# Mutations in a minibinder designed against the peroxide-responsive repressor PerR

The target was the bacterial peroxide-responsive repressor PerR.

Target sequence: MTSRRNTIQKDLVRNTVYEMRRHVTANEVYEFIKEAYPRIGKGTVYRNLDILVEEGALKKVEVPDGPNRFDFTLKNHYHVRCIKCGEVFDVDMDQIPDLLERIHNTHGIEFVDYDISFKGICPKCREKVKEEQHG

Starting binder sequence: GEMSEEELEDMFILVLMFGQAMRRGNKEEGARIVFRSYPPEVAKRRTKALLALAKERKIFKSERHQERMIKYAEALLKMIEEYLREQ

The predicted pose of the binder on its target:
């Protein structure tokens, strides 16, 4: 397998995440590409997503009760997941520089990094809750 | 056209990315992606081969996908030919 072919396949995956303009699962990326290019391998898509995260071109958004998502945005920011529909939104906030120092029970672990995953109820689901309460 | 299966797949992917860029109104970026991978003369030959294959075979999931790929390949070919005339 040539480096040109590896670059082309990686560029396809990167461009697809950009085109979708949302926080996408690996399977969503695969299905999007497969619609136009049915011969694409699932392993190729998943491998290149991991490579792109490792290279810093994408960020993997860990979702505690669902599949991980991928984001084209490279700046540090956090995410909120709607607990009703599962939709994920960006949360843009300043880093908390002393967060790791606030951990009291470290178990002797050297903490090197963190991610914050918020939970909430999105506007659509809030409207549905209001309708159910009045109906 | 004597492309290997891998070369055909690679060219298919490049044409797809060109088409995506064209839909964004930035076909110049799309062409740059293609030229990064192949010299213009090679890209011309391979785009022609892909276009001929797309017209003669039903390898697509739907007629809509086939028509879209043909449109993208034709637009790319026209752009390559214009580039070569300006050389």

None of these binders was made or assayed, so every structure and binding effect described here is a computed prediction.

## F12L and R24Y

The F12L/R24Y candidate was predicted to bind less well than the starting design, the initial lead. In binder helix 1, F12 had rested against target Y37, while R24 met target Y18 and formed a salt bridge with E19. The candidate could not be placed reliably. Losing an aromatic ring at 12 or the charge at 24 may have been responsible.

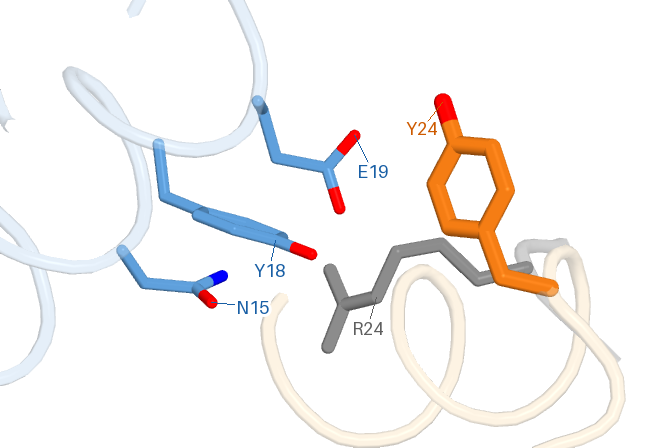
R24Y overlaid on the earlier pose near target N15, Y18 and E19, with the old side chain gray, the new one orange and target residues blue. Throughout, dashed lines are the polar contacts of just the one model drawn; some don't hold up in repeat predictions, and the text doesn't count them.

## E5A and Q20I

E5A with Q20I gave a worse predicted binder. In helix 1, E5 had paired with target R39, and Q20 had hydrogen-bonded to target N15 and touched E19. Neither replacement can make those polar bonds, but no dependable pose emerged to show which loss mattered.

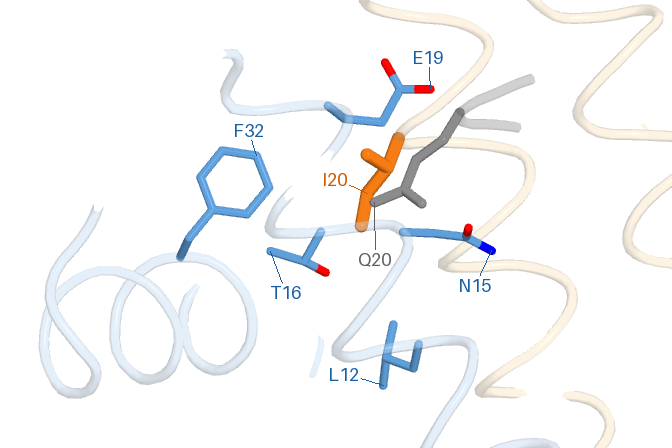
Q20I with target L12, N15, T16, E19 and F32.

## R68A

The R68A candidate was predicted to be about as good a binder as the current lead and was not kept. R68, in helix 4, had only grazed target A36, and alanine made no lasting contact. Although binder Q20 and R24 also lost some packing against target E19, the arginine appeared dispensable at this stage.

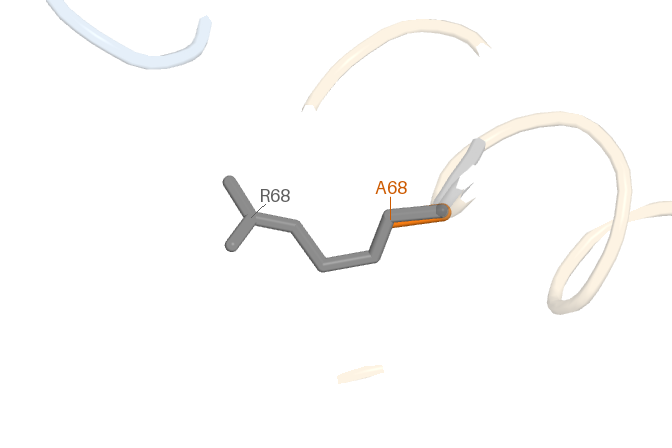
R68A, with the old binder overlaid on the new pose.

## M17Y

Against the current lead, M17Y ranked lower for predicted binding. M17, in helix 1, had lain against target D11 and L12, whereas the tyrosine candidate had no reliable placement. A large, rigid ring probably fitted poorly where a flexible aliphatic chain had sat.

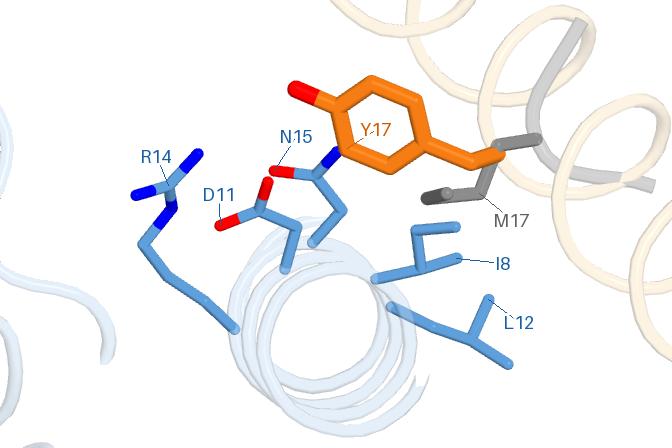
M17Y with target I8, D11, L12, R14 and N15.

## A21L and S37A

The A21L/S37A candidate outperformed the current lead in the model and replaced it. In helix 1, leucine just reached target N15, where A21 had made no stable contact. In helix 2, A37 preserved the serine's backbone hydrogen bond to target R4 and contact with I8, and added packing against R4.

Binder R68 gained a salt bridge with target E35, while binder R24 left target Y18 and approached the like-charged R21. Extra nonpolar contact may explain the gain, though neither mutation was tried alone.

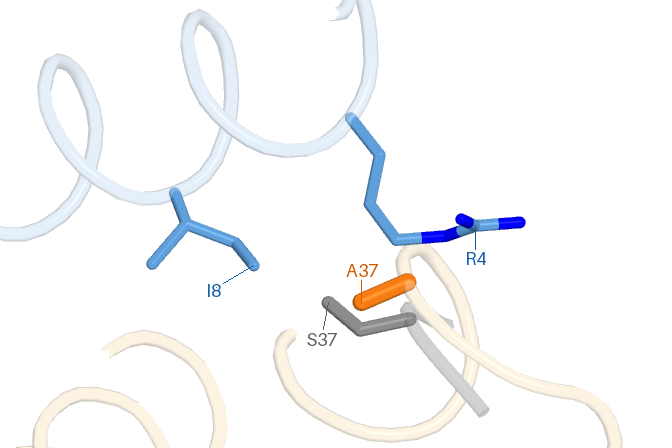
S37A with target R4 and I8.

## M17I

The M17I candidate was expected to engage the target more strongly than the current lead and was carried forward. Isoleucine touched the same target residues as methionine, D11 and L12. Nearby, binder R23 gained a salt bridge with target E19, and binder R24 settled against target R21. Together with M17Y, this suggested that the site suited a compact aliphatic side chain.

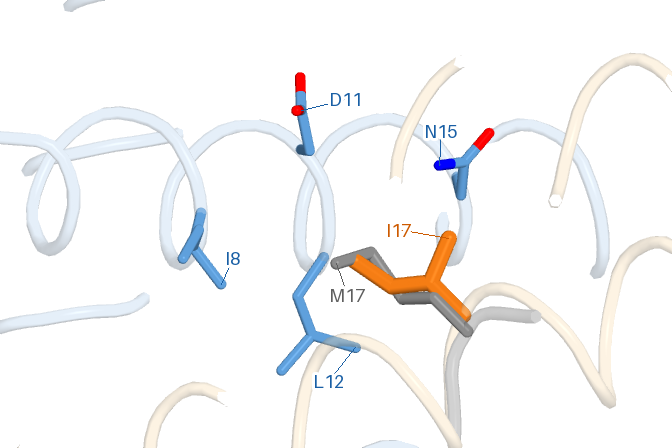
M17I with target I8, D11, L12 and N15.

## E9D and Q20L

E9D with Q20L, both in helix 1, was classed as enhancing predicted affinity and became the current lead. The shorter aspartate retained salt bridges with target R5 and R39 but lost the hydrogen bond to Y37. Leucine kept the glutamine's contact with target E19 and also reached F32, a plausible hydrophobic partner. Binder H65 gained packing against target E35. The mutations' separate contributions were unknown, but position 20 evidently did not require a polar residue.

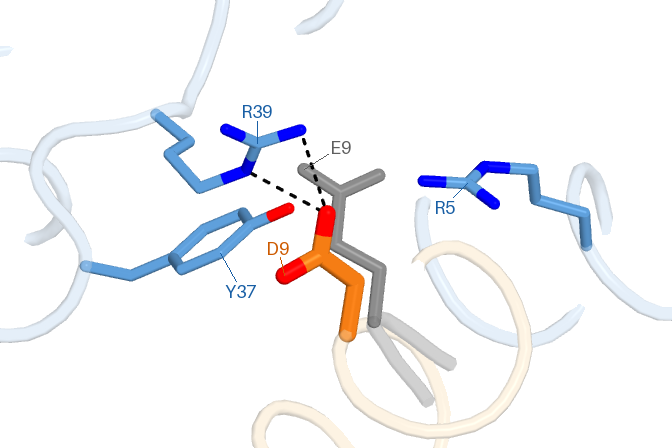
E9D with target R5, Y37 and R39.

## L14A and R68H

L14A with R68H produced a far worse predicted binder. L14, in helix 1, had covered target I8, and R68 had by now been paired with target E35. The candidate's position on the target was uncertain. Alanine offers little hydrophobic surface and histidine is short and mostly uncharged, so either could have contributed, although the earlier tolerance of R68A pointed tentatively to L14A.

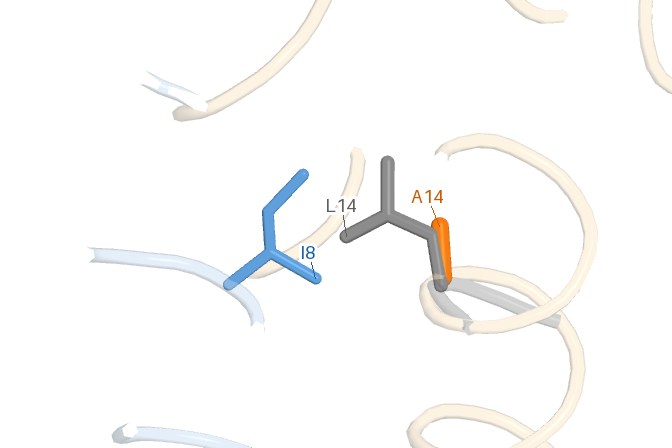
L14A with target I8.

## A31L and K61R

The A31L/K61R candidate matched the current lead in predicted binding and was set aside. Position 31, in helix 2, made no consistent target contact with either side chain. In a binder loop, R61 hydrogen-bonded to the backbone of target E35, which lysine had not, with no evident benefit.

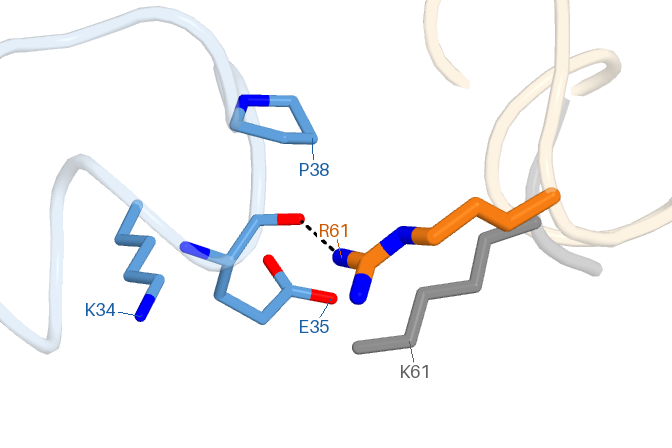
K61R with target K34, E35 and P38.

## D10E and L14Y

Compared with the current lead, D10E/L14Y ranked far lower for computed binding. In helix 1, D10 had touched target I8 and formed a salt bridge with R5, whereas the longer glutamate paired with target R4 instead. Y14 still met target I8, but binder A37 lost that contact, binder I33 left target D11, and binder R68 lost its bridge to target E35. Despite gains elsewhere along helix 1, the larger side chains may have disturbed the fit around target I8.

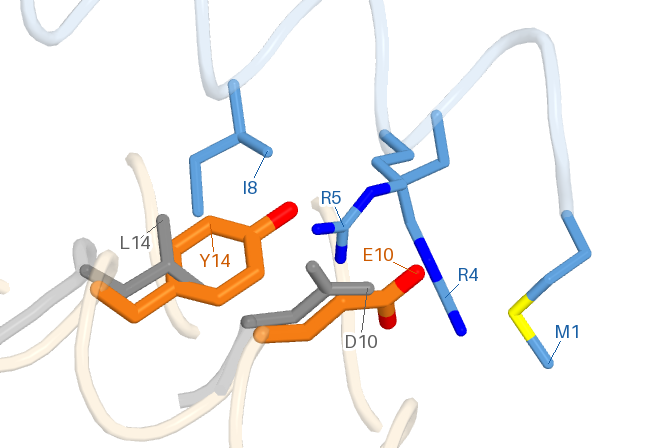
D10E and L14Y with target M1, R4, R5 and I8.

## I13W and H65Y

The I13W/H65Y candidate fell far below the current lead in predicted binding. I13, in helix 1, had nestled among target I8, L12 and Y37, while H65, in helix 4, had hydrogen-bonded to target E35. No convincing binding arrangement was found. Tryptophan may have overfilled the hydrophobic site, though H65Y could also have been responsible.

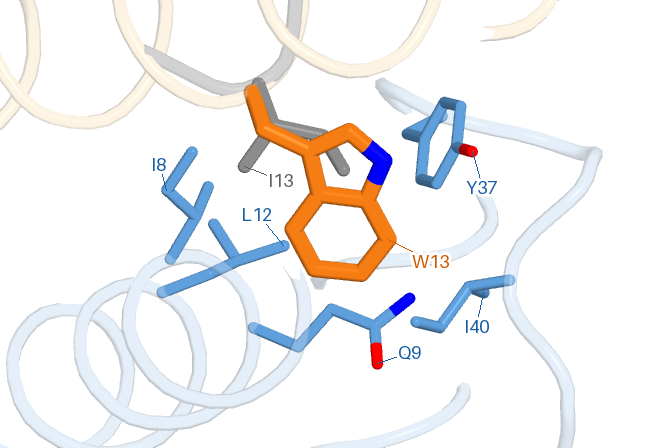
I13W overlaid on the earlier pose, with target I8, Q9, L12, Y37 and I40.

## M3L and R46L

The M3L/R46L candidate was predicted to bind more strongly than the current lead and succeeded it. Neither position 3, in a loop, nor position 46, in helix 3, held a target contact before or after. Binder D9 gained a hydrogen bond to target Y37, and binder L20 exchanged target F32 for N15. Binder D10 lost packing against target R5, and binder R64 its bridge to target E35. These shifts did not clearly explain the improvement.

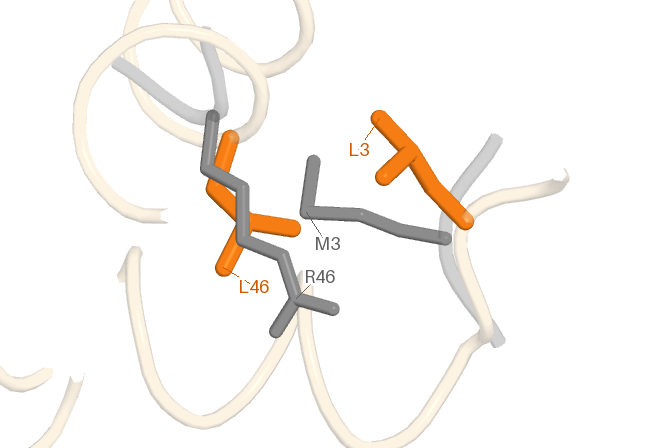
The binder mutations M3L and R46L.

## F60A and K61R

F60A with K61R was classed as roughly neutral for predicted affinity and was not retained. Of these loop positions, 60 stayed clear of the target, while the new R61 formed a salt bridge with target E35. Once again, an added bond from this loop brought no apparent advantage.

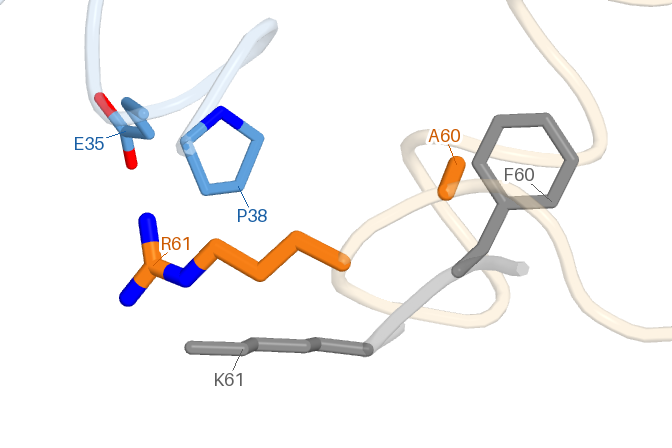
K61R and F60A with target E35 and P38.

## F12M and K58R

F12M with K58R yielded a weaker binder in the model. Methionine still touched target Y37, and loop position 58 remained out of contact. Binder D9 lost its hydrogen bond to target Y37, and binder L20 returned from target N15 to F32. New contacts from binder E6 and L16 apparently did not compensate. As with F12L, the result was consistent with an aromatic preference at 12, though neither mutation was isolated.

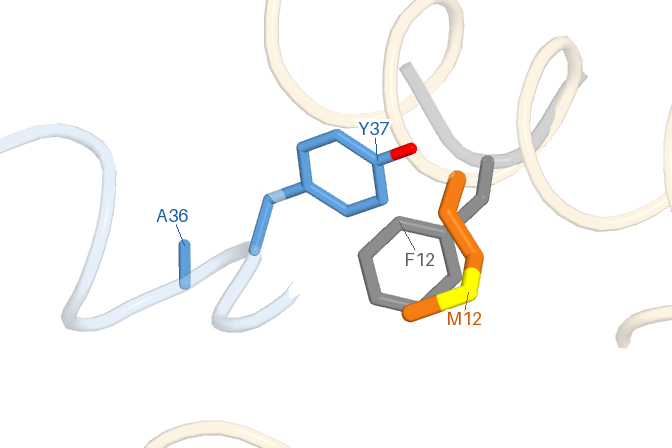
F12M with target A36 and Y37.

## I13M and N26Q

The I13M/N26Q candidate was predicted to bind about as well as the current lead, which stood. Methionine retained target I8, L12 and Y37 and extended to R5 and Q9, while loop position 26 stayed off the interface. Binder R24 traded its salt bridge with target E19 for a hydrogen bond to N15, possibly offsetting the broader contact.

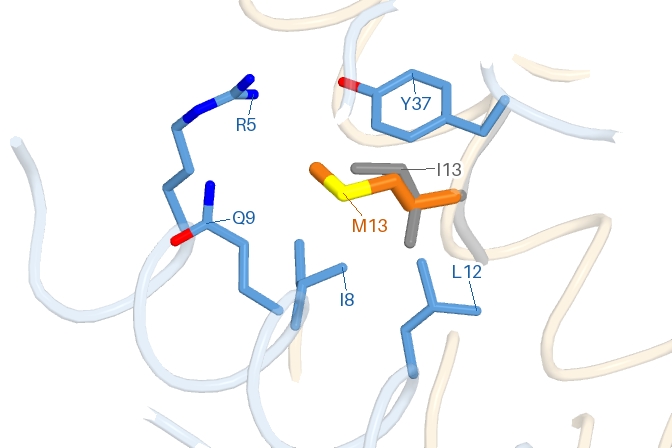
I13M with target R5, I8, Q9, L12 and Y37.

## I13M and A31L

Against the current lead, I13M/A31L ranked about equally for predicted binding and was not adopted. M13 made the same extended contacts, and L31 made none that persisted. Binder R24 again reached target N15 and left R21, this time without losing its salt bridge. Position 13 therefore seemed to accept methionine without profiting from it.

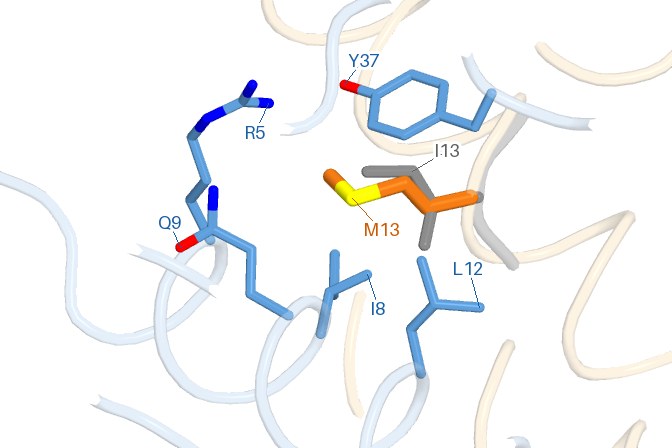
I13M with target R5, I8, Q9, L12 and Y37.

## The resulting design and the target's preferences

The best design carried M3L, E9D, M17I, Q20L, A21L, S37A and R46L. Its interface was modelled with confidence, and its predicted binding far exceeded that of the starting design.

Final binder sequence: GELSEEELDDMFILVLIFGLLMRRGNKEEGARIVFRAYPPEVAKRLTKALLALAKERKIFKSERHQERMIKYAEALLKMIEEYLREQ

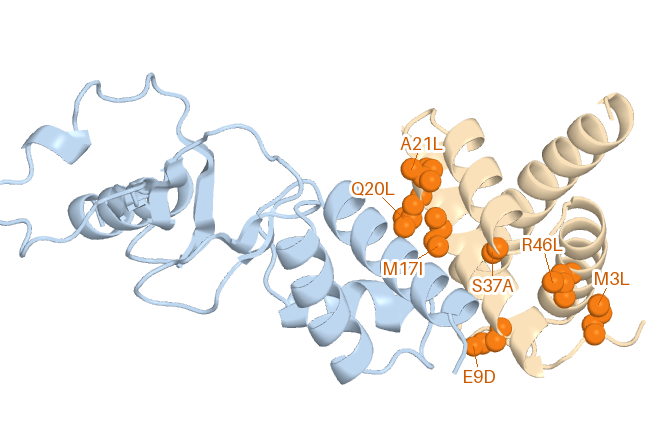
The final complex, with the target pale blue, the binder pale orange and side chains differing from the start as orange spheres.

The predictions favored an interface carried mainly by binder helix 1, with medium-sized aliphatic residues at 13, 14 and 17 covering target I8 and L12, and phenylalanine at 12 against target Y37. Leucines at 20 and 21 lay against target N15, and a small residue at 37 sat beside target R4 and I8. Complementary charges flanked this patch: aspartates at binder 9 and 10 faced target R5, with D9 also reaching R39, and arginines at binder 23 and 24 faced target E19.

The predictions disfavored bulky aromatics at binder 13, 14 and 17, alanine at 14, glutamate at 10 and loss of the ring at 12. Only the evidence at 17 came from single mutations, so the other preferences remained tentative. Binder H65 rested against target E35, but further bonds to that glutamate from position 61 offered no predicted gain.